Side-chain changes in a nanobody directed at a bacterial 5′-nucleotidase

The starting design is a 123-residue nanobody (VHH) that sits against a largely helical face of its target, a bacterial 5′-nucleotidase of the deoxy, cytosolic type C family. All structures and binding outcomes described here are computed predictions, and none has been measured experimentally.

Target sequence: MIKRKSIIYIDMDDVLCDFTGAHKNAIKCDPKVLYPQSQYGFFANLEPIPNAIESVMFLINSEHFDPYILTAPSIKNPLCYTEKRIWIEKHFGLEFVNKLIISPNKCLLKGQYLIDDNAQGKGQEAFEGELIHFGSETFPSWREVNQYLNSHIRP

Starting design: QVQLQESGGGLVQPGGSLRLSCAASGFTVRSSFMNWVRQAPGEGREWVSSIVGPGGNTYYADSVKGRFTIARDNVKNTLYLLMDSLKSDDTAVYYCARTGLASPNSPRLKHSWGQGTQVTVSS

Predicted complex (target, then binder):
């Protein structure tokens, strides 16, 4: 009998991919471009956060978790929608694109966990499940997140 | 019809090496999300390694990183797991798995599993 898996929503920017690092580097390389995140290829070429891809691979293969990607769009950049989708396909393959949710309001999604570097602003504050605040003192990296999730499946 | 068949398991001493094979039919390994997963006696399944898409990006669990190598032969349509520096903790049944959709455009993933091959590491 298949047991129900816990649904985990995972943010993209600064959780899976290094938005902040890429933004800072782009400004250093060409200070005349004030909004690097509006340029072609910015989102599609972001580097993964350390251990992020492996952590999602673990969740995809878990008996206990059902991972989804839940990311808020930049509505002033129409390219970010397509490029976020391209990034997911590049790292997780085409089929996992069906697990990508782009929503400006994260509280619309029902689930057990939300891994997000922001605790508010895009509906995170009203999410009914547990917020795992990525980058906080409790969860500074994927290592601490993974340890926490593993402790919830041990007898 | 998707079929996966593992082979290459056996008994080996600590520090030894093995190469596992997974012959695939009904789909192309080159373009697929392929995994190795293991299950030790009395434990749940543990993800070991994945190779994803035409680009062939590879990923490893921390417990095997640096010791195991996932590879594929697109001509033979076969997935491999090269295991070096084997430890007693690596004793398990090793499964080859394809990650796909439960149905076309479904948000639900479904794994297609082989029958497994036993790896036993003991002195």

Residues are numbered sequentially along each chain, without an antibody numbering scheme. The binder uses its framework as well as its three complementarity-determining loops (CDRs). Its F33 (CDR1), W47 (framework), V52 and Y59 (both CDR2) gather around target M57 and between them cover target I53, E54, F58, I60 and F92. Binder N35 and H111 hydrogen-bond to target N61, and binder R45 makes a backbone hydrogen bond with target E63. In CDR3, L101, P107 and L109 lie along the target helix bearing E95, F96, N98 and K99. Each mutant is made from, and compared with, the best design so far, called the parent.

The first mutant combines V52R in CDR2 with L101Q in CDR3, and the model says the pair greatly weakens the interface. In the parent, V52 rests against target M57 and F92, and L101 against target E95 and N98. The mutant cannot be placed reliably on the target. A long, charged arginine probably suits the nonpolar site of the valine poorly, although its effect cannot be separated from that of the glutamine.

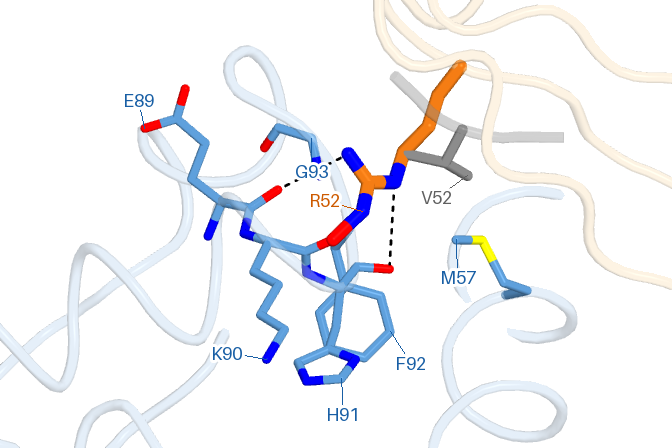
The V52R change near target M57, H91 and F92, with the old side chain in gray, the new one in orange and target residues in blue. In every panel, a dashed line is a polar contact in that particular model; some don't hold up in repeat predictions, and the text doesn't count them.

The R98N change in CDR3 seems to hurt predicted binding badly. Binder R98 only grazes target E95, yet with asparagine the model finds no convincing binding position. So slight a contact hardly explains the loss. The arginine may support the shape of CDR3 from its base, or offer a useful positive charge near the glutamate.

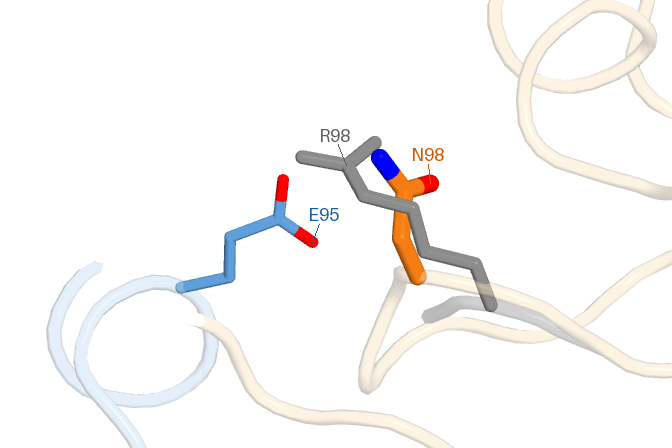
The R98N change beside target E95.

Following S31T in CDR1 and L101P in CDR3, the binder is expected to hold the target more tightly. Binder position 31 has no persistent contact before or after. The proline keeps the leucine's contact with target E95 but gives up target N98. Elsewhere, binder H111 gains packing against target N61, and binder V52 leaves target M57. Proline restricts the backbone and may steady the loop, though this pair does not isolate its effect. Both changes are carried forward.

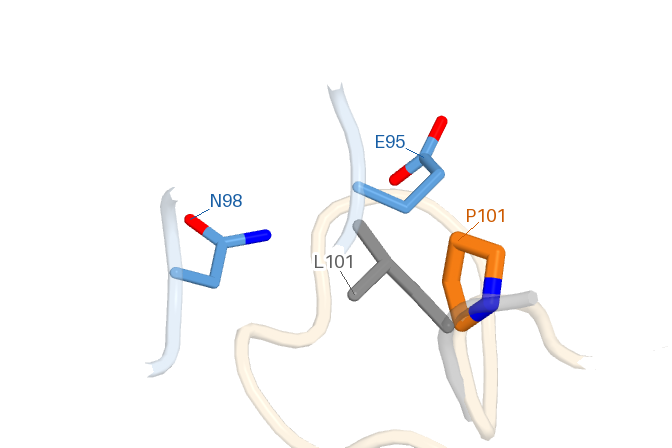
The L101P change with target E95 and N98.

Against this new parent, the CDR2 mutant Y59N is predicted to bind far more weakly. The tyrosine lies on target I53, M57 and H91 and hydrogen-bonds to both the side chain and the backbone of that histidine. Its replacement leaves the binder without a dependable position. Asparagine can also form hydrogen bonds, but it is probably too short to reach the same partner, and it has no ring to cover the nonpolar residues.

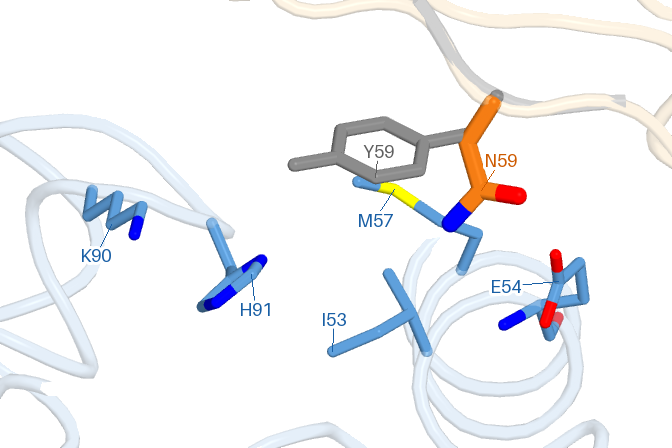
The Y59N change, superimposed on the parent's pose, with target I53, M57 and H91.

The model says N57R, also in CDR2, weakens the interface. Binder N57 hydrogen-bonds to the backbone of target K90. Arginine instead lies against target K90 and H91, bringing its positive charge close to that of the lysine. The added packing apparently fails to repay the lost bond and the likely repulsion.

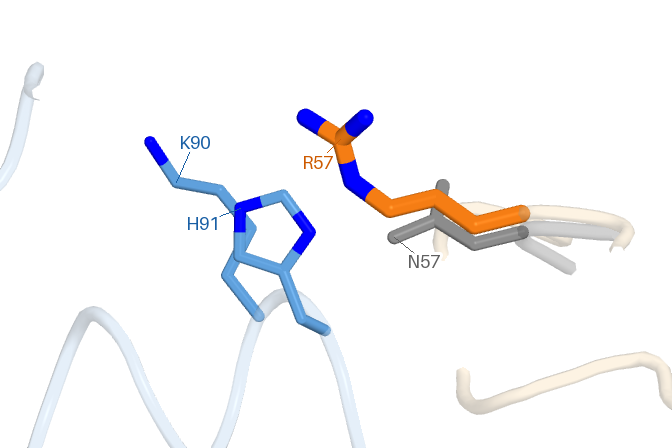
The N57R change beside target K90 and H91.

The N57Q change seems to hurt as well in the prediction. Glutamine keeps the amide and adds one methylene group, but it merely brushes target K90 and loses the backbone hydrogen bond. Since this replacement is neutral, charge cannot explain both results at this position. The simpler inference is that asparagine has the length this bond requires.

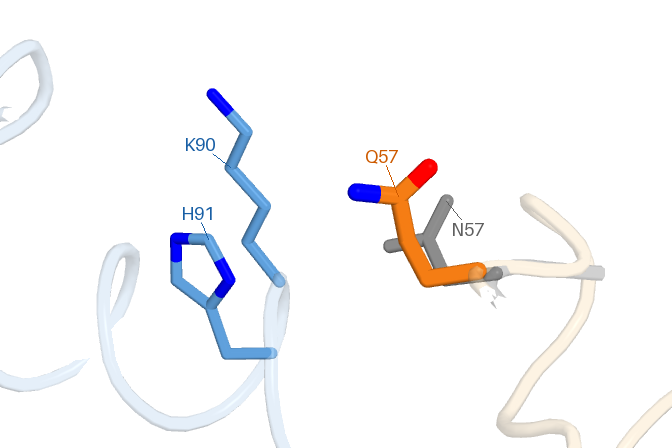
The N57Q change beside target K90 and H91.

Following V52I in CDR2, with G100T and P101F in CDR3, the binder is expected to bind much less tightly. Isoleucine adds target M57 to the valine's contact with target F92. Threonine lightly touches target E95, where glycine had no lasting contact, and phenylalanine reaches target N98 as well as E95. These added contacts do not explain the decline. Three larger side chains may crowd the interface, or removing a glycine and a proline together may reshape CDR3.

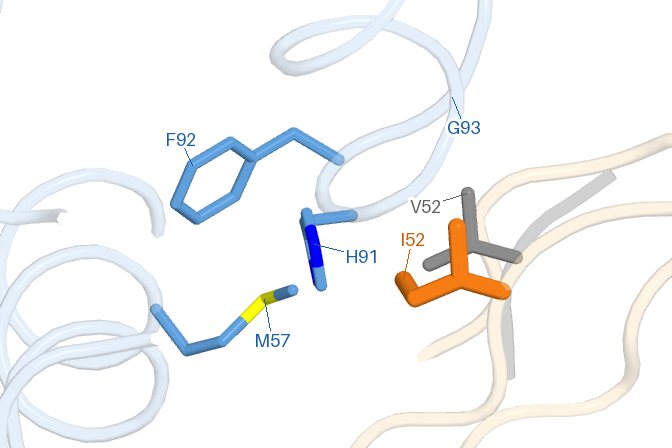
The V52I change among target M57, H91, F92 and G93.

Compared with the parent, the mutant carrying G55E in CDR2 and P104D in CDR3 is computed to bind far more weakly. Neither position touches the target consistently in either design, and binder S106 even gains a backbone hydrogen bond to target N98. The contacts therefore offer no explanation. Altered loop geometry or the two added negative charges could be responsible.

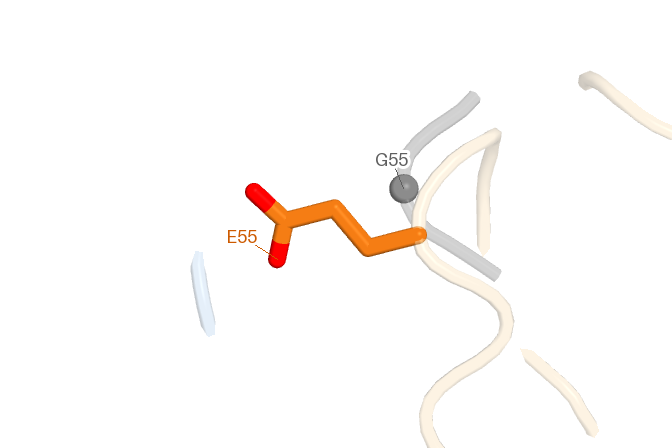
The G55E change, with no target residue near enough to be drawn.

The next mutant combines R30S in CDR1, G55E in CDR2 and T99V in CDR3, and the model says it strengthens the interface. Binder positions 30 and 55 remain without stable contacts. Binder T99 grazes target I60, while the valine grazes both I60 and E95. Exchanging a hydroxyl for a methyl group plausibly suits the neighbouring isoleucine, but the credit belongs to the set, and all three changes pass into the parent. G55E is evidently acceptable in this company, which casts suspicion on P104D in the previous mutant.

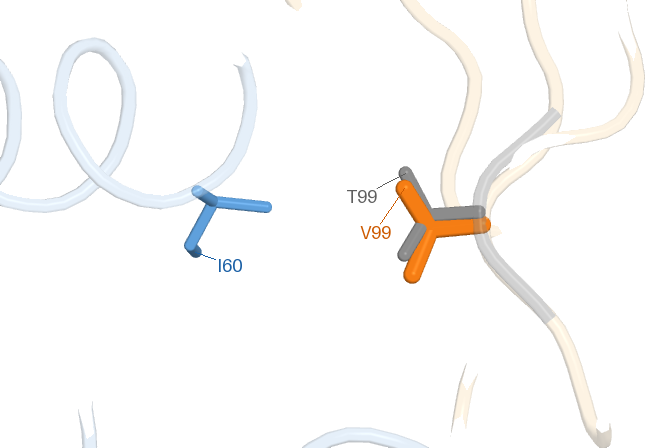
The T99V change next to target I60.

Together, V52Y in CDR2 and S106Y in CDR3 seem to hurt modelled binding severely. In the parent, V52 sits against target F92 and S106 just reaches target N98. With two tyrosines, no trustworthy arrangement of the complex emerges. One or both rings may be too large for the space available.

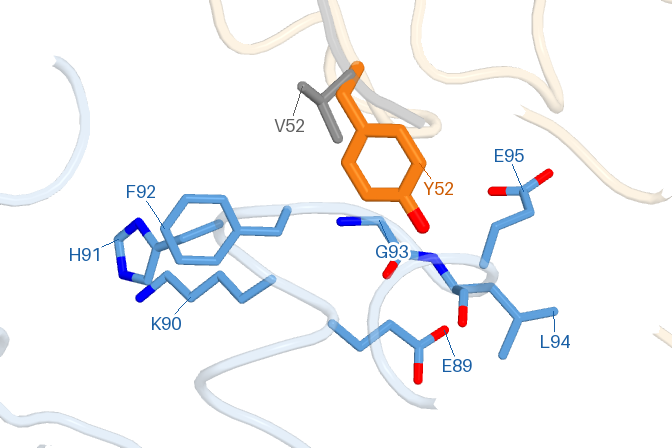
The V52Y change, superimposed on the parent's pose, with target residues E89 to E95.

Following S32D in CDR1 and Y59V in CDR2, the binder is expected to hold the target much less tightly. Binder S32 has no regular partner, whereas Y59 covers target I53 and M57 and hydrogen-bonds to target H91. The mutant's placement is uncertain. Valine is nonpolar but lacks the reach and hydroxyl of tyrosine, so the result agrees with Y59N, although the aspartate may contribute.

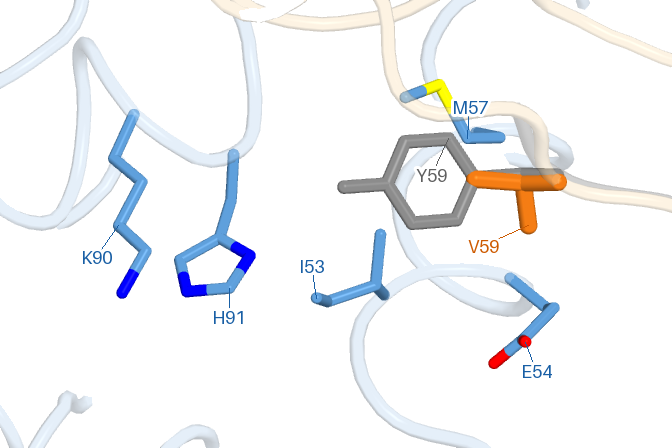
The Y59V change, superimposed on the parent's pose, with target I53, M57 and H91.

Set against the parent, the CDR3 mutant G100S is predicted to bind more tightly. Serine, like the glycine in this parent, only skims target E95. The differences appear elsewhere, as binder F33 gains packing and a backbone hydrogen bond with E95, while binder H111 loses its packing against target I60. The benefit is therefore probably indirect, with a small residue less flexible than glycine settling CDR3 and the adjacent CDR1. The change is carried forward.

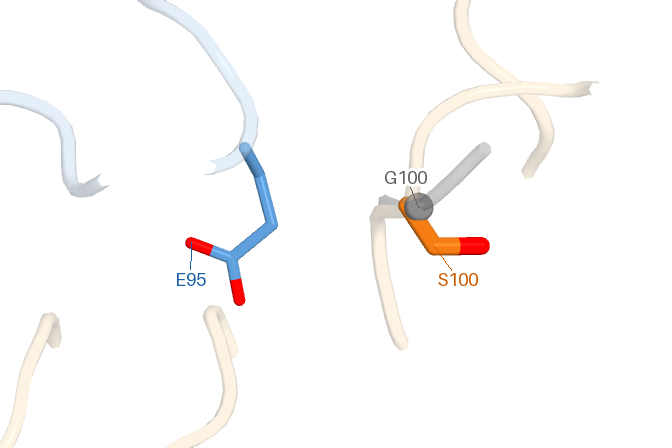
The G100S change beside target E95.

The model says T31S and V99T, which restore two starting residues, weaken the interface. Binder position 31 loses a faint contact with target E95. Binder V99 now rests firmly on target I60, whereas threonine makes only glancing contacts with target I60, N61 and E95. Binder H111 gains packing on target I60 and N61, but binder P107 loses its packing on target N98. The result fits a preference for a nonpolar residue at binder position 99, though that change is again not tested alone.

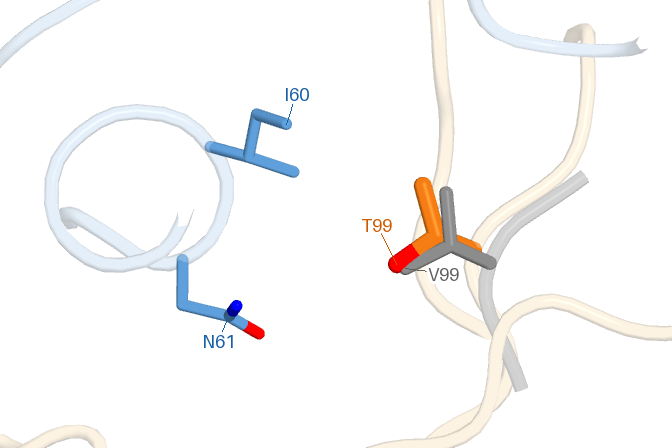
The V99T change with target I60 and N61.

The P101L change, another return to a starting residue, also seems to hurt predicted binding. Leucine touches target N98 in addition to E95, but binder F33 loses both its packing and its backbone hydrogen bond with E95, and binder P107 no longer lies against N98. This single change shows that the model prefers proline here, perhaps because it holds the loop in a shape that lets other residues engage.

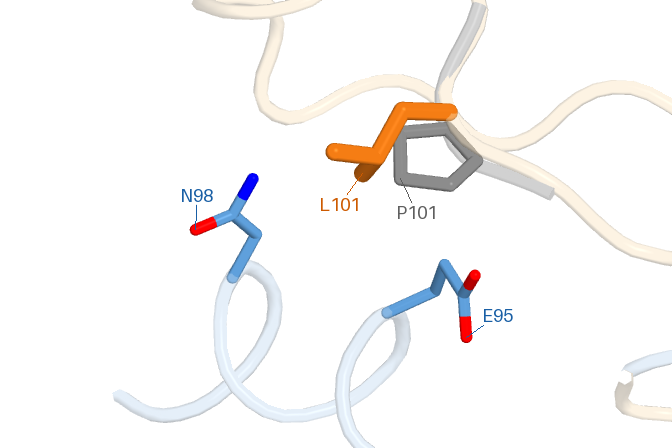
The P101L change with target E95 and N98.

Following V52Y alone, the binder is expected to bind far less tightly. The tyrosine keeps the contact with target F92 and adds target G93, and binder Y59 gains target E54. However, binder F33 loses its packing on target F92 and E95, along with its backbone hydrogen bond to E95. The ring appears to displace an important neighbour. Every mutant with a larger residue at binder position 52 fares much worse, which suggests that space there is limited.

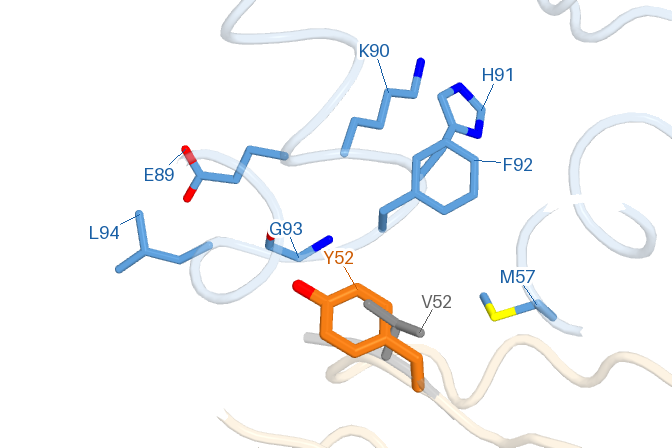
The V52Y change with target M57, F92 and G93.

The best design overall is thus the one produced by G100S, which carries R30S, S31T, G55E, T99V, G100S and L101P. It is predicted to bind far better than the starting design, and its interface is modelled with confidence.

Final design: QVQLQESGGGLVQPGGSLRLSCAASGFTVSTSFMNWVRQAPGEGREWVSSIVGPEGNTYYADSVKGRFTIARDNVKNTLYLLMDSLKSDDTAVYYCARVSPASPNSPRLKHSWGQGTQVTVSS

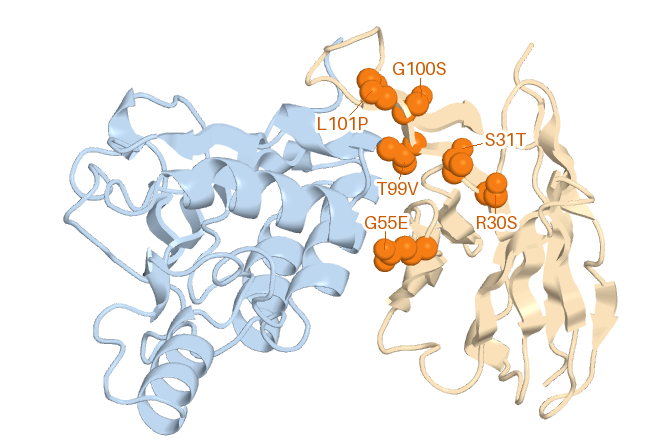
The final complex, with the target in pale blue, the binder in pale orange and the side chains that differ from the start as orange spheres.

The predictions favor a binder that covers the nonpolar patch of target I53, M57, F58, I60 and F92 with aromatic residues at binder positions 33, 47 and 59 and compact valines at 52 and 99. Around this patch they favor polar groups of suitable reach, notably binder Y59 for target H91 and binder N57 for the backbone of target K90. The final model also pairs binder N35 and H111 with target N61, binder R45 with target E63, and binder K65 with target E54 in a salt bridge. These binder residues, like F33 and W47, are never varied, so their role is inferred from structure alone.

Along the target helix from E95 to K99, the predictions favor a CDR3 that keeps R98, has serine at 100 and proline at 101, and presents backbone hydrogen bonds from positions 105 to 107 beside the nonpolar L109. They disfavor bulk at binder position 52, longer side chains at 57 and loss of the tyrosine at 59. On this surface, a larger side chain that touches more of the target is often predicted to do worse than a compact one that leaves its neighbours' contacts intact.